User: How can an antibody grip a site that mixes oily helix surfaces with acidic side chains and loops? The target is a phage tail assembly protein from Pseudomonadaceae.

Target: MTSDFLAGLGLSEAERGRIQDLGDSLRVTLLAPITYRHSKLEGERTLTELSLVKTLKGKHLKAMDQAGSGGIAQSLALVGALAGVPAQAMDELDARDMEVVLAVVEPFLPKPRRTGMS

Starting Fv: VH: QVQLVQSGAEVKKPGSSVKVSCKASGYFFGFFSISWVRQAPGQGLEYLGIIKPRSGAINYNEKFKGRVTITADKSTSTAYMELSSLRSEDTAVYYCARLFFFMGMIGLTEIVWGQGTMVTVSS VL: DVVMTQSPLSLPVTLGQPASISCRSSQSLVNRFGKNLLYWFQQRPGQSPRRLIYEASNRYSGVPDRFSGSGSGTDFTLKISRVEAEDVGVYYCMQTIPSPLTFGQGTKLEIK

Folding the sequences together gives this model.
Amino acid sequence: MTSDFLAGLGLSEAERGRIQDLGDSLRVTLLAPITYRHSKLEGERTLTELSLVKTLKGKHLKAMDQAGSGGIAQSLALVGALAGVPAQAMDELDARDMEVVLAVVEPFLPKPRRTGMS
Amino acid sequence: QVQLVQSGAEVKKPGSSVKVSCKASGYFFGFFSISWVRQAPGQGLEYLGIIKPRSGAINYNEKFKGRVTITADKSTSTAYMELSSLRSEDTAVYYCARLFFFMGMIGLTEIVWGQGTMVTVSS
Amino acid sequence: DVVMTQSPLSLPVTLGQPASISCRSSQSLVNRFGKNLLYWFQQRPGQSPRRLIYEASNRYSGVPDRFSGSGSGTDFTLKISRVEAEDVGVYYCMQTIPSPLTFGQGTKLEIK
Repeated sequence: MTSDFLAGLGLSEAERGRIQDLGDSLRVTLLAPITYRHSKLEGERTLTELSLVKTLKGKHLKAMDQAGSGGIAQSLALVGALAGVPAQAMDELDARDMEVVLAVVEPFLPKPRRTGMS
Repeated sequence: QVQLVQSGAEVKKPGSSVKVSCKASGYFFGFFSISWVRQAPGQGLEYLGIIKPRSGAINYNEKFKGRVTITADKSTSTAYMELSSLRSEDTAVYYCARLFFFMGMIGLTEIVWGQGTMVTVSS
Repeated sequence: DVVMTQSPLSLPVTLGQPASISCRSSQSLVNRFGKNLLYWFQQRPGQSPRRLIYEASNRYSGVPDRFSGSGSGTDFTLKISRVEAEDVGVYYCMQTIPSPLTFGQGTKLEIK
């Protein structure tokens, strides 16, 4: 993991310690594990980490477009697609974890059109 | 309940500075950006700048670069806007607004406005 | 800067009649995901702006269905199907696609 790309992201030492660079992906250990119920199975699934691929592909953009309205919904869909988890599971993500996940993936993704921030 | 509560009205002399606060509640402060907008009497709305509280990343409207300073204090969930070298044309209501910003997907679906702070600059 | 031009700037309407407000941008407001980053706000006298329409055509929660937005690219319209007394105020369009965020001049809606 290069500390340079994490510098300037406003991460505490504890937050940085939860992030591992696996080369093609980032592993983010969650402060609050996600527990969600799969729709077809009564059993609950628990995720203690997210492994986010660094390469944005068309399927990830499609997931964002299909998420409906609102930047938060689209951002959750993107993160879910990058992590290979259902969008419904992302609804259980703690806001503190979501903030860290968005912060660490943004540098690896294509730059957006200008929105008042560079 | 999401709320943005701003500091009270101020009367200032030309050449001085004003610092307006915006206290956020009802959400995780670092998750959203805070923007500042002003409105002179009888005039339209004018953007001043925006801050991401977690990283401290800031964008200023070029018209105000050098006179405006925007900051955020995560420990108190409060954003600040300071305008220096005040002139009479800076007389306006100053608003903070919460909005979501990620990958150019500024989702104003989550926008919340503060109540506004009247700043009067008179000699 | 993207220039946002509203028309008309003053809109006297009869209670119960429709109203239509135009907003034109100096460049396309479509982002790379196909969304029109155009927003409508209402400002009643002495109040902060109130959100109405996001992404050109979507009503915010709590906004009456008599308000509707349409358009894409550079030409956008806000319509009120039946104007009510509480609709008096100034209506603004706003864009977020390039820096800085910019607003239309406002359209003052009055009951005549």

Expert: It has to cover nonpolar surface while giving buried polar groups partners to replace water. All structures and outcomes here are computed predictions, not laboratory measurements. Numbering is sequential along each chain; binder residues are marked heavy or light, and the rest are the target's.

User: Heavy Ile58 in CDR-H2 grazes target Met117. Were the binder to carry heavy isoleucine 58 to threonine, how would it fare?

Expert: Likely on par with the start, which remains the reference, meaning the best design so far. Threonine makes no lasting contact, suggesting that this side chain contributes little.

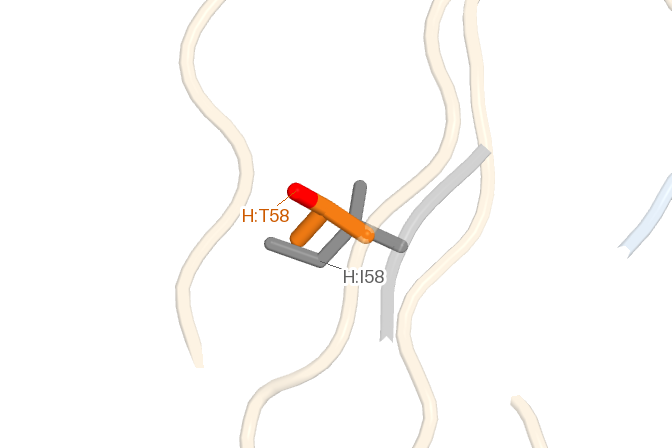
Heavy isoleucine 58 to threonine, old side chain gray and new orange, with no target residue (blue in other close-ups) near enough to draw. Each close-up shows one of several predicted models, with close polar atoms joined by dashes; some don't hold up in repeat predictions, and the text doesn't count them.

User: Heavy Glu110 in CDR-H3 rests on Ile72, and light Pro98 in CDR-L3 brushes Arg114 and Gly116. Heavy glutamate 110 to aspartate with light proline 98 to glutamine: good idea or bad?

Expert: Neither; predicted binding holds steady, and the reference stays. Glutamine lies against Arg114, while the shorter aspartate nearly loses Ile72 and some packing elsewhere disappears. The effects may cancel.

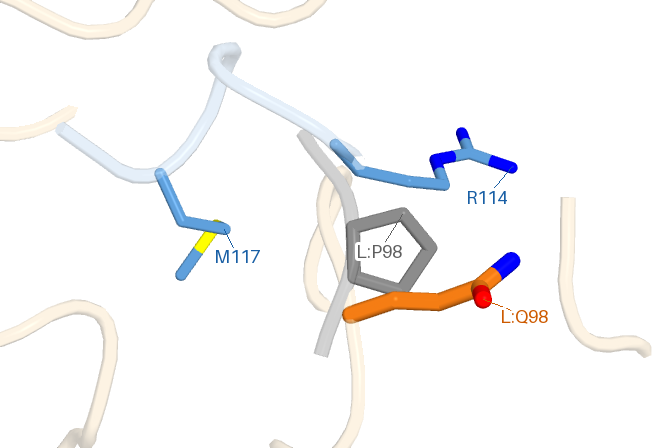
Light proline 98 to glutamine, with target Arg114 and Met117.

User: Heavy Phe28 in CDR-H1 covers Ala95 and Glu99. Does heavy phenylalanine 28 to serine, with heavy isoleucine 58 to threonine, do anything to binding?

Expert: Yes, it strengthens predicted binding, and both replacements enter the reference. Serine hydrogen-bonds to Glu99, while threonine again finds no steady partner. Since threonine alone is neutral, serine probably drives the gain, a hydroxyl suiting a carboxylate better than a nonpolar ring does.

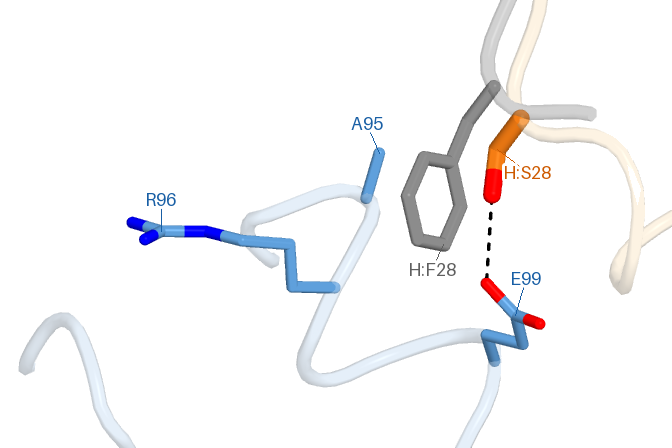
Heavy phenylalanine 28 to serine, with target Ala95, Arg96 and Glu99.

User: Nearby, heavy Phe31 touches Ile72, Met98, Glu99 and Leu102. Does the heavy phenylalanine 31 to arginine mutant bind less well than the reference?

Expert: Yes, less well in the prediction. Arginine contacts Glu99, including through its backbone, but leaves the three hydrophobic residues. Positive charge beside an acid apparently cannot repay that lost packing.

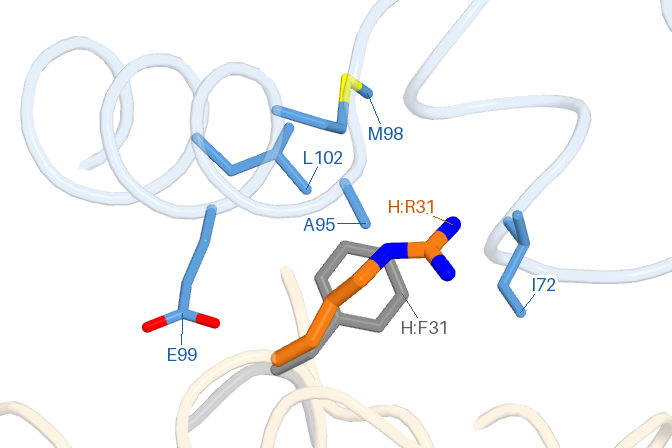
Heavy phenylalanine 31 to arginine, with target Ile72, Met98, Glu99 and Leu102.

User: Heavy Met105 in CDR-H3 meets Met64. Would you label heavy methionine 105 to tyrosine a gain, a loss or neutral?

Expert: Neutral for computed binding, so methionine stays. Tyrosine lies over Gly70 and Gly71, while heavy Met103 takes over Met64, which may explain the tolerance.

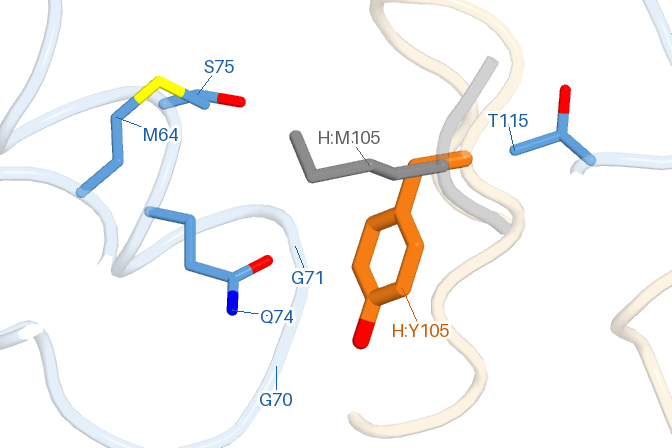
Heavy methionine 105 to tyrosine, with target Met64, Gly70 and Gly71.

User: Heavy Arg54 in CDR-H2 forms salt bridges with Glu15 and Glu99 and hydrogen-bonds to the Gly10 backbone. Light Ser99 in CDR-L3 skims Arg114 and Thr115. What does heavy arginine 54 to lysine plus light serine 99 to tryptophan do?

Expert: Nothing notable to modelled binding, and neither is kept. Lysine preserves both salt bridges but loses the Gly10 hydrogen bond; tryptophan rests on Thr115 and bonds to its backbone. Conserving the charge may suffice, though one replacement could mask the other.

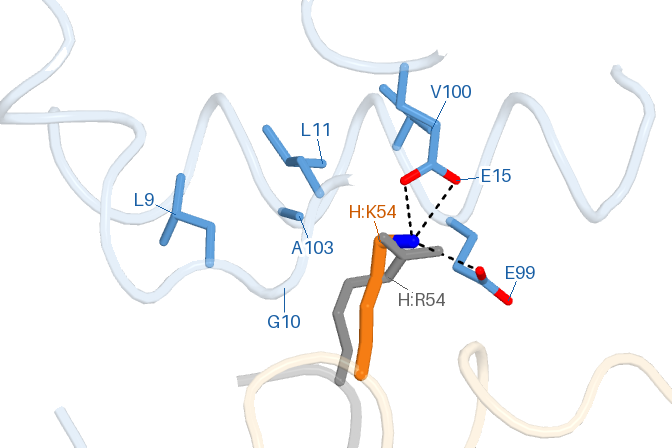
Heavy arginine 54 to lysine, with target Gly10, Glu15 and Glu99.

User: In the current reference, light Pro98 sits against Arg114. How would light proline 98 to glutamine fare alone?

Expert: Likely better, and it becomes the reference. Glutamine also sits against Arg114, so the contacts don't explain the gain. Its earlier neutral result comes with a second replacement and a different background.

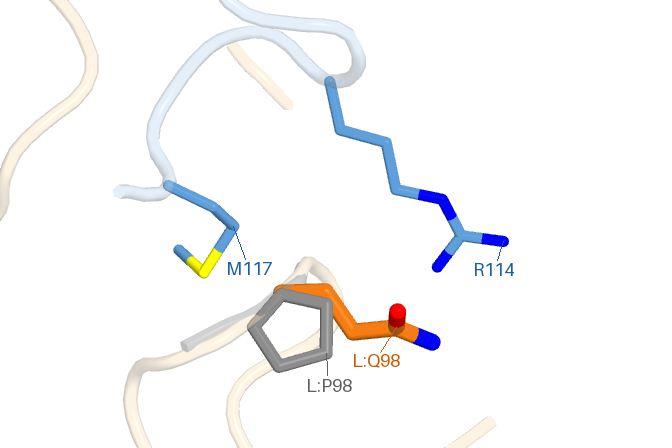
Light proline 98 to glutamine, with target Arg114 and Met117.

User: Back to heavy Arg54, between Glu15 and Glu99. Is heavy arginine 54 to glycine a good idea or a bad one for binding?

Expert: Bad by prediction; binding drops. Both salt bridges and the Gly10 hydrogen bond vanish, and some packing elsewhere goes too. With no side chain, glycine offers the acids no countercharge, which probably accounts for the loss.

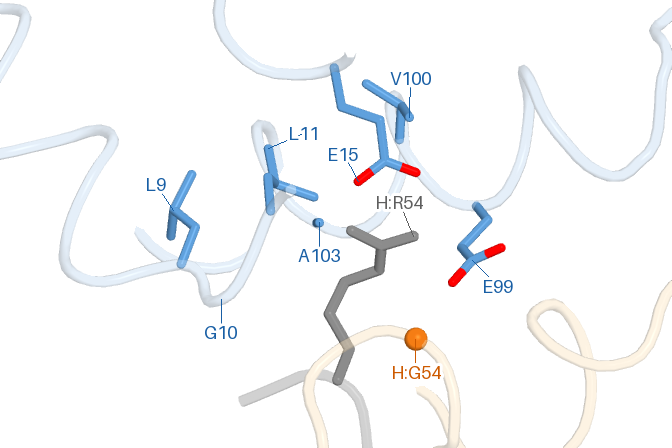
Heavy arginine 54 to glycine, with target Gly10, Glu15 and Glu99.

User: Heavy Met103 in CDR-H3 touches Leu109 and Pro110, and its backbone hydrogen-bonds to Glu106. Does heavy methionine 103 to asparagine do anything at all?

Expert: Not really; it is predicted neutral and isn't retained. Asparagine keeps the Glu106 bond and Leu109 contact and adds a hydrogen bond to the Pro110 backbone. The main chain may matter more here than the side chain.

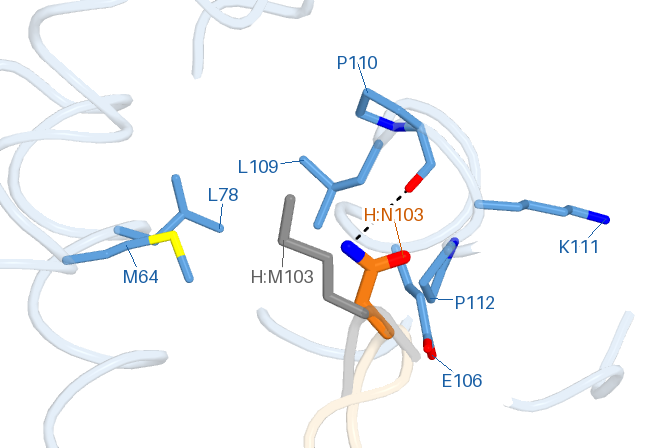
Heavy methionine 103 to asparagine, with target Glu106, Leu109 and Pro110.

User: Light Ser99 hardly reaches Thr115 and Met117. Does the light serine 99 to leucine mutant bind less well than the reference?

Expert: No, it is expected to bind better, and it takes over as reference. Leucine packs against Thr115, and its backbone pairs with that of Arg114. Heavy Ala57 also gains Met117, and heavy Thr58 hydrogen-bonds to Ser118. Leucine may help seat the target's C-terminal tail across both chains. Bulk alone seems insufficient, given the neutral mutant containing tryptophan here.

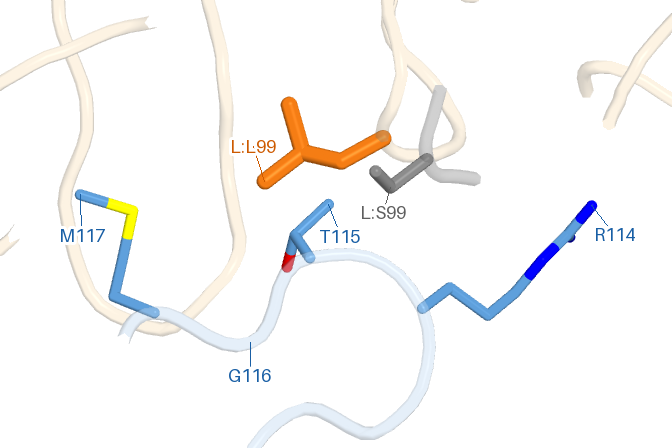
Light serine 99 to leucine, with target Arg114, Thr115 and Met117.

User: Heavy Phe31 still covers Ile72, Met98, Glu99 and Leu102, and heavy Gly107 in CDR-H3 grazes Gly70. Heavy phenylalanine 31 to leucine with heavy glycine 107 to aspartate: gain, loss or neutral?

Expert: A predicted gain, and both join the reference. Leucine keeps Met98 and Glu99, while aspartate settles against Gly70 and Gly71 and hydrogen-bonds to the latter's backbone. Leucine retains a hydrophobic contact that arginine loses, and a carboxylate suits exposed amides at the start of a helix. Either could be responsible, since neither appears alone.

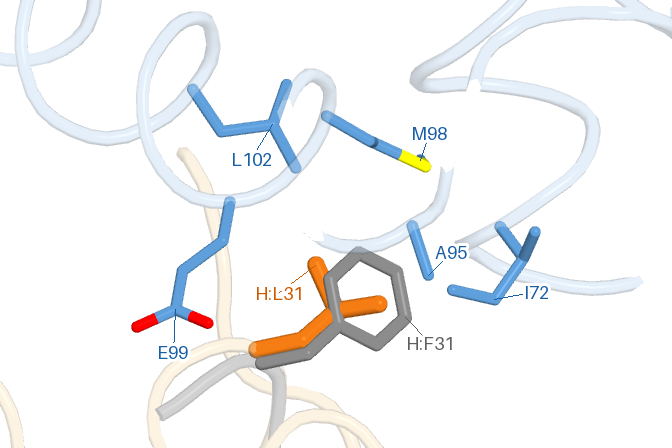
Heavy phenylalanine 31 to leucine, with target Ile72, Met98, Glu99 and Leu102.

User: Heavy Phe101 in CDR-H3 lies on Thr115 and Met117, while heavy Arg54 holds its two glutamates. What does heavy arginine 54 to asparagine with heavy phenylalanine 101 to tryptophan do?

Expert: It greatly weakens predicted binding. Asparagine hydrogen-bonds to Glu99 but cannot form salt bridges. Tryptophan has no stable contact, and Met117 also parts from heavy Ile50, heavy Lys52 and heavy Ala57. The larger ring may dislodge the tail, compounding the lost charge, but the two effects cannot be separated.

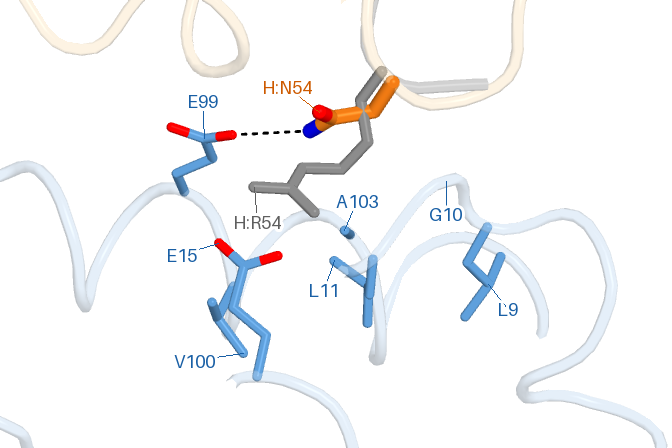
Heavy arginine 54 to asparagine, with target Gly10, Glu15 and Glu99.

User: Heavy Ala57 touches Met117, in the same loop as the salt-bridging heavy Arg54. Were the binder to carry heavy arginine 54 to tyrosine and heavy alanine 57 to serine, how would it fare?

Expert: Likely worse than the reference. Tyrosine meets Ala103 and makes a backbone hydrogen bond with Gly10. Serine preserves the Met117 contact, so the missing salt bridges are the more plausible cause.

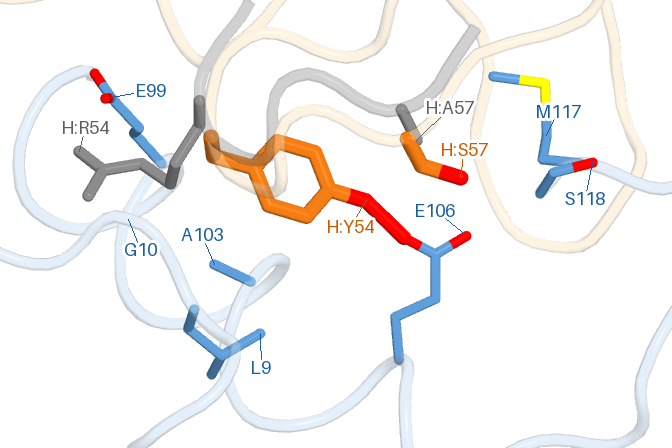
Heavy arginine 54 to tyrosine and heavy alanine 57 to serine, with target Gly10, Glu99, Ala103 and Met117.

User: Heavy Asn59 in CDR-H2 brushes Gly116 and Met117, and light Phe33 in CDR-L1 covers Met64 and Asp65. Heavy asparagine 59 to methionine with light phenylalanine 33 to aspartate: good idea or bad?

Expert: Bad, as modelled; binding falls. Methionine reaches Met117, although heavy Ala57 loses it. Aspartate hydrogen-bonds to Gln74 but gives up Met64 and sits near Asp65. Repulsion between the acids and lost packing may both contribute.

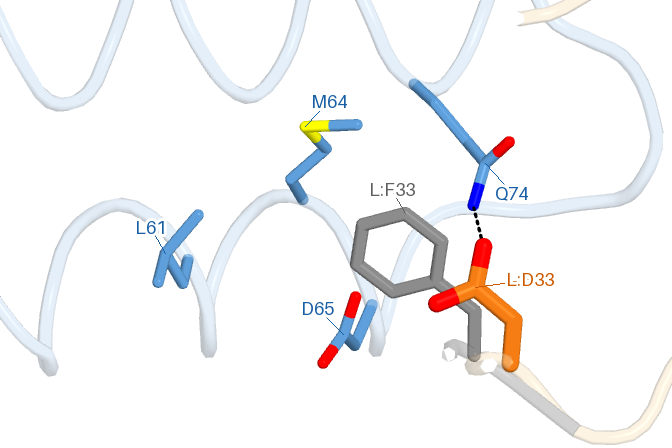
Light phenylalanine 33 to aspartate, with target Met64, Asp65 and Gln74.

User: Heavy Ser28 touches Ala95 and bonds to Glu99. Heavy Phe102 in CDR-H3 nestles among Ser75, Leu78, Leu102, Val105, Glu106 and Leu109. Does heavy serine 28 to threonine with heavy phenylalanine 102 to leucine affect binding?

Expert: Yes, it weakens computed binding. Threonine touches Glu99 without the hydrogen bond, and leucine no longer reaches Ser75, Leu78 or Val105. Heavy Met103 also loses its Glu106 bond. An underfilled pocket is a reasonable explanation, though threonine may share the blame.

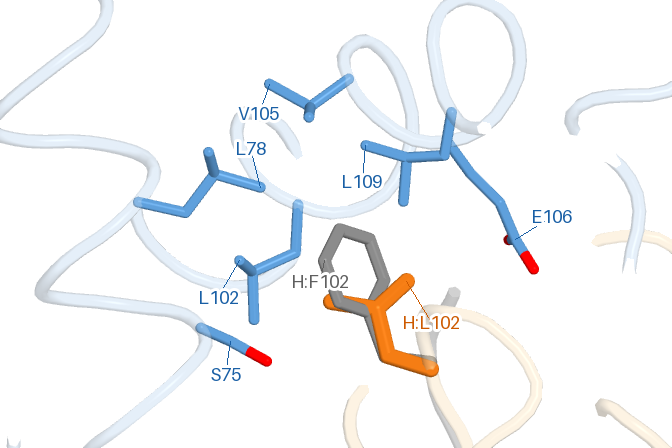
Heavy phenylalanine 102 to leucine, with target Ser75, Leu78, Leu102 and Val105.

User: Heavy Ile51 in CDR-H2 only skims Met117, and heavy Arg54 pairs with Glu15 and Glu99. Does a mutant with heavy isoleucine 51 to leucine and heavy arginine 54 to tyrosine bind less well?

Expert: Yes, it is predicted to bind less well. Leucine makes no persistent contact, while tyrosine hydrogen-bonds to both glutamates. Neutral hydrogen bonds to the same partners seem a poor substitute for salt bridges.

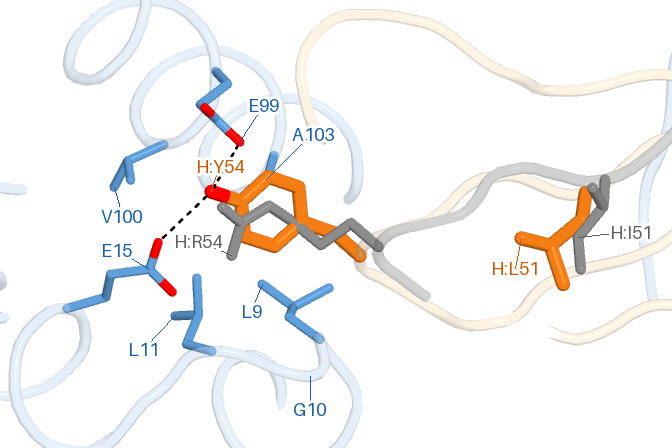
Heavy arginine 54 to tyrosine and heavy isoleucine 51 to leucine, with target Leu11, Glu15, Glu99 and Ala103.

User: Which design ranks highest overall?

Expert: The one carrying heavy Ser28, heavy Leu31, heavy Thr58, heavy Asp107, light Gln98 and light Leu99. Its predicted binding is far better than the start's, and its interface is modelled with confidence.

Sequence: VH: QVQLVQSGAEVKKPGSSVKVSCKASGYSFGLFSISWVRQAPGQGLEYLGIIKPRSGATNYNEKFKGRVTITADKSTSTAYMELSSLRSEDTAVYYCARLFFFMGMIDLTEIVWGQGTMVTVSS VL: DVVMTQSPLSLPVTLGQPASISCRSSQSLVNRFGKNLLYWFQQRPGQSPRRLIYEASNRYSGVPDRFSGSGSGTDFTLKISRVEAEDVGVYYCMQTIQLPLTFGQGTKLEIK

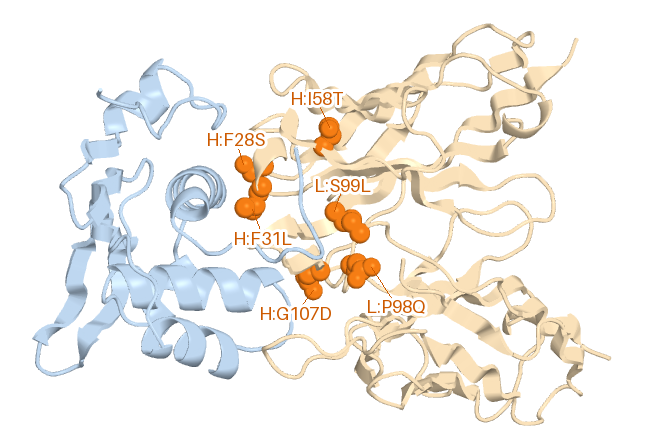
The final complex, target pale blue and binder pale orange, with side chains that differ from the start as orange spheres.

User: What does this target want from a binder?

Expert: The predictions favor a positive charge at heavy position 54, facing Glu15 and Glu99: arginine, or possibly lysine. They favor a small hydrogen-bonding side chain at heavy 28 and a hydrophobic one at heavy 31. Heavy Phe100, heavy Phe102 and light Phe33 cover the helices, though the first is never varied, and heavy Asp107 may help at Gly71. Along the tail, light Gln98 meets Arg114, light Leu99 meets Thr115, and heavy Phe101 helps enclose Met117.

The predictions argue against an uncharged residue at heavy 54 or arginine at heavy 31. Less firmly, because these come only in paired replacements, they discourage an acid at light 33, a larger ring at heavy 101 and a smaller side chain at heavy 102.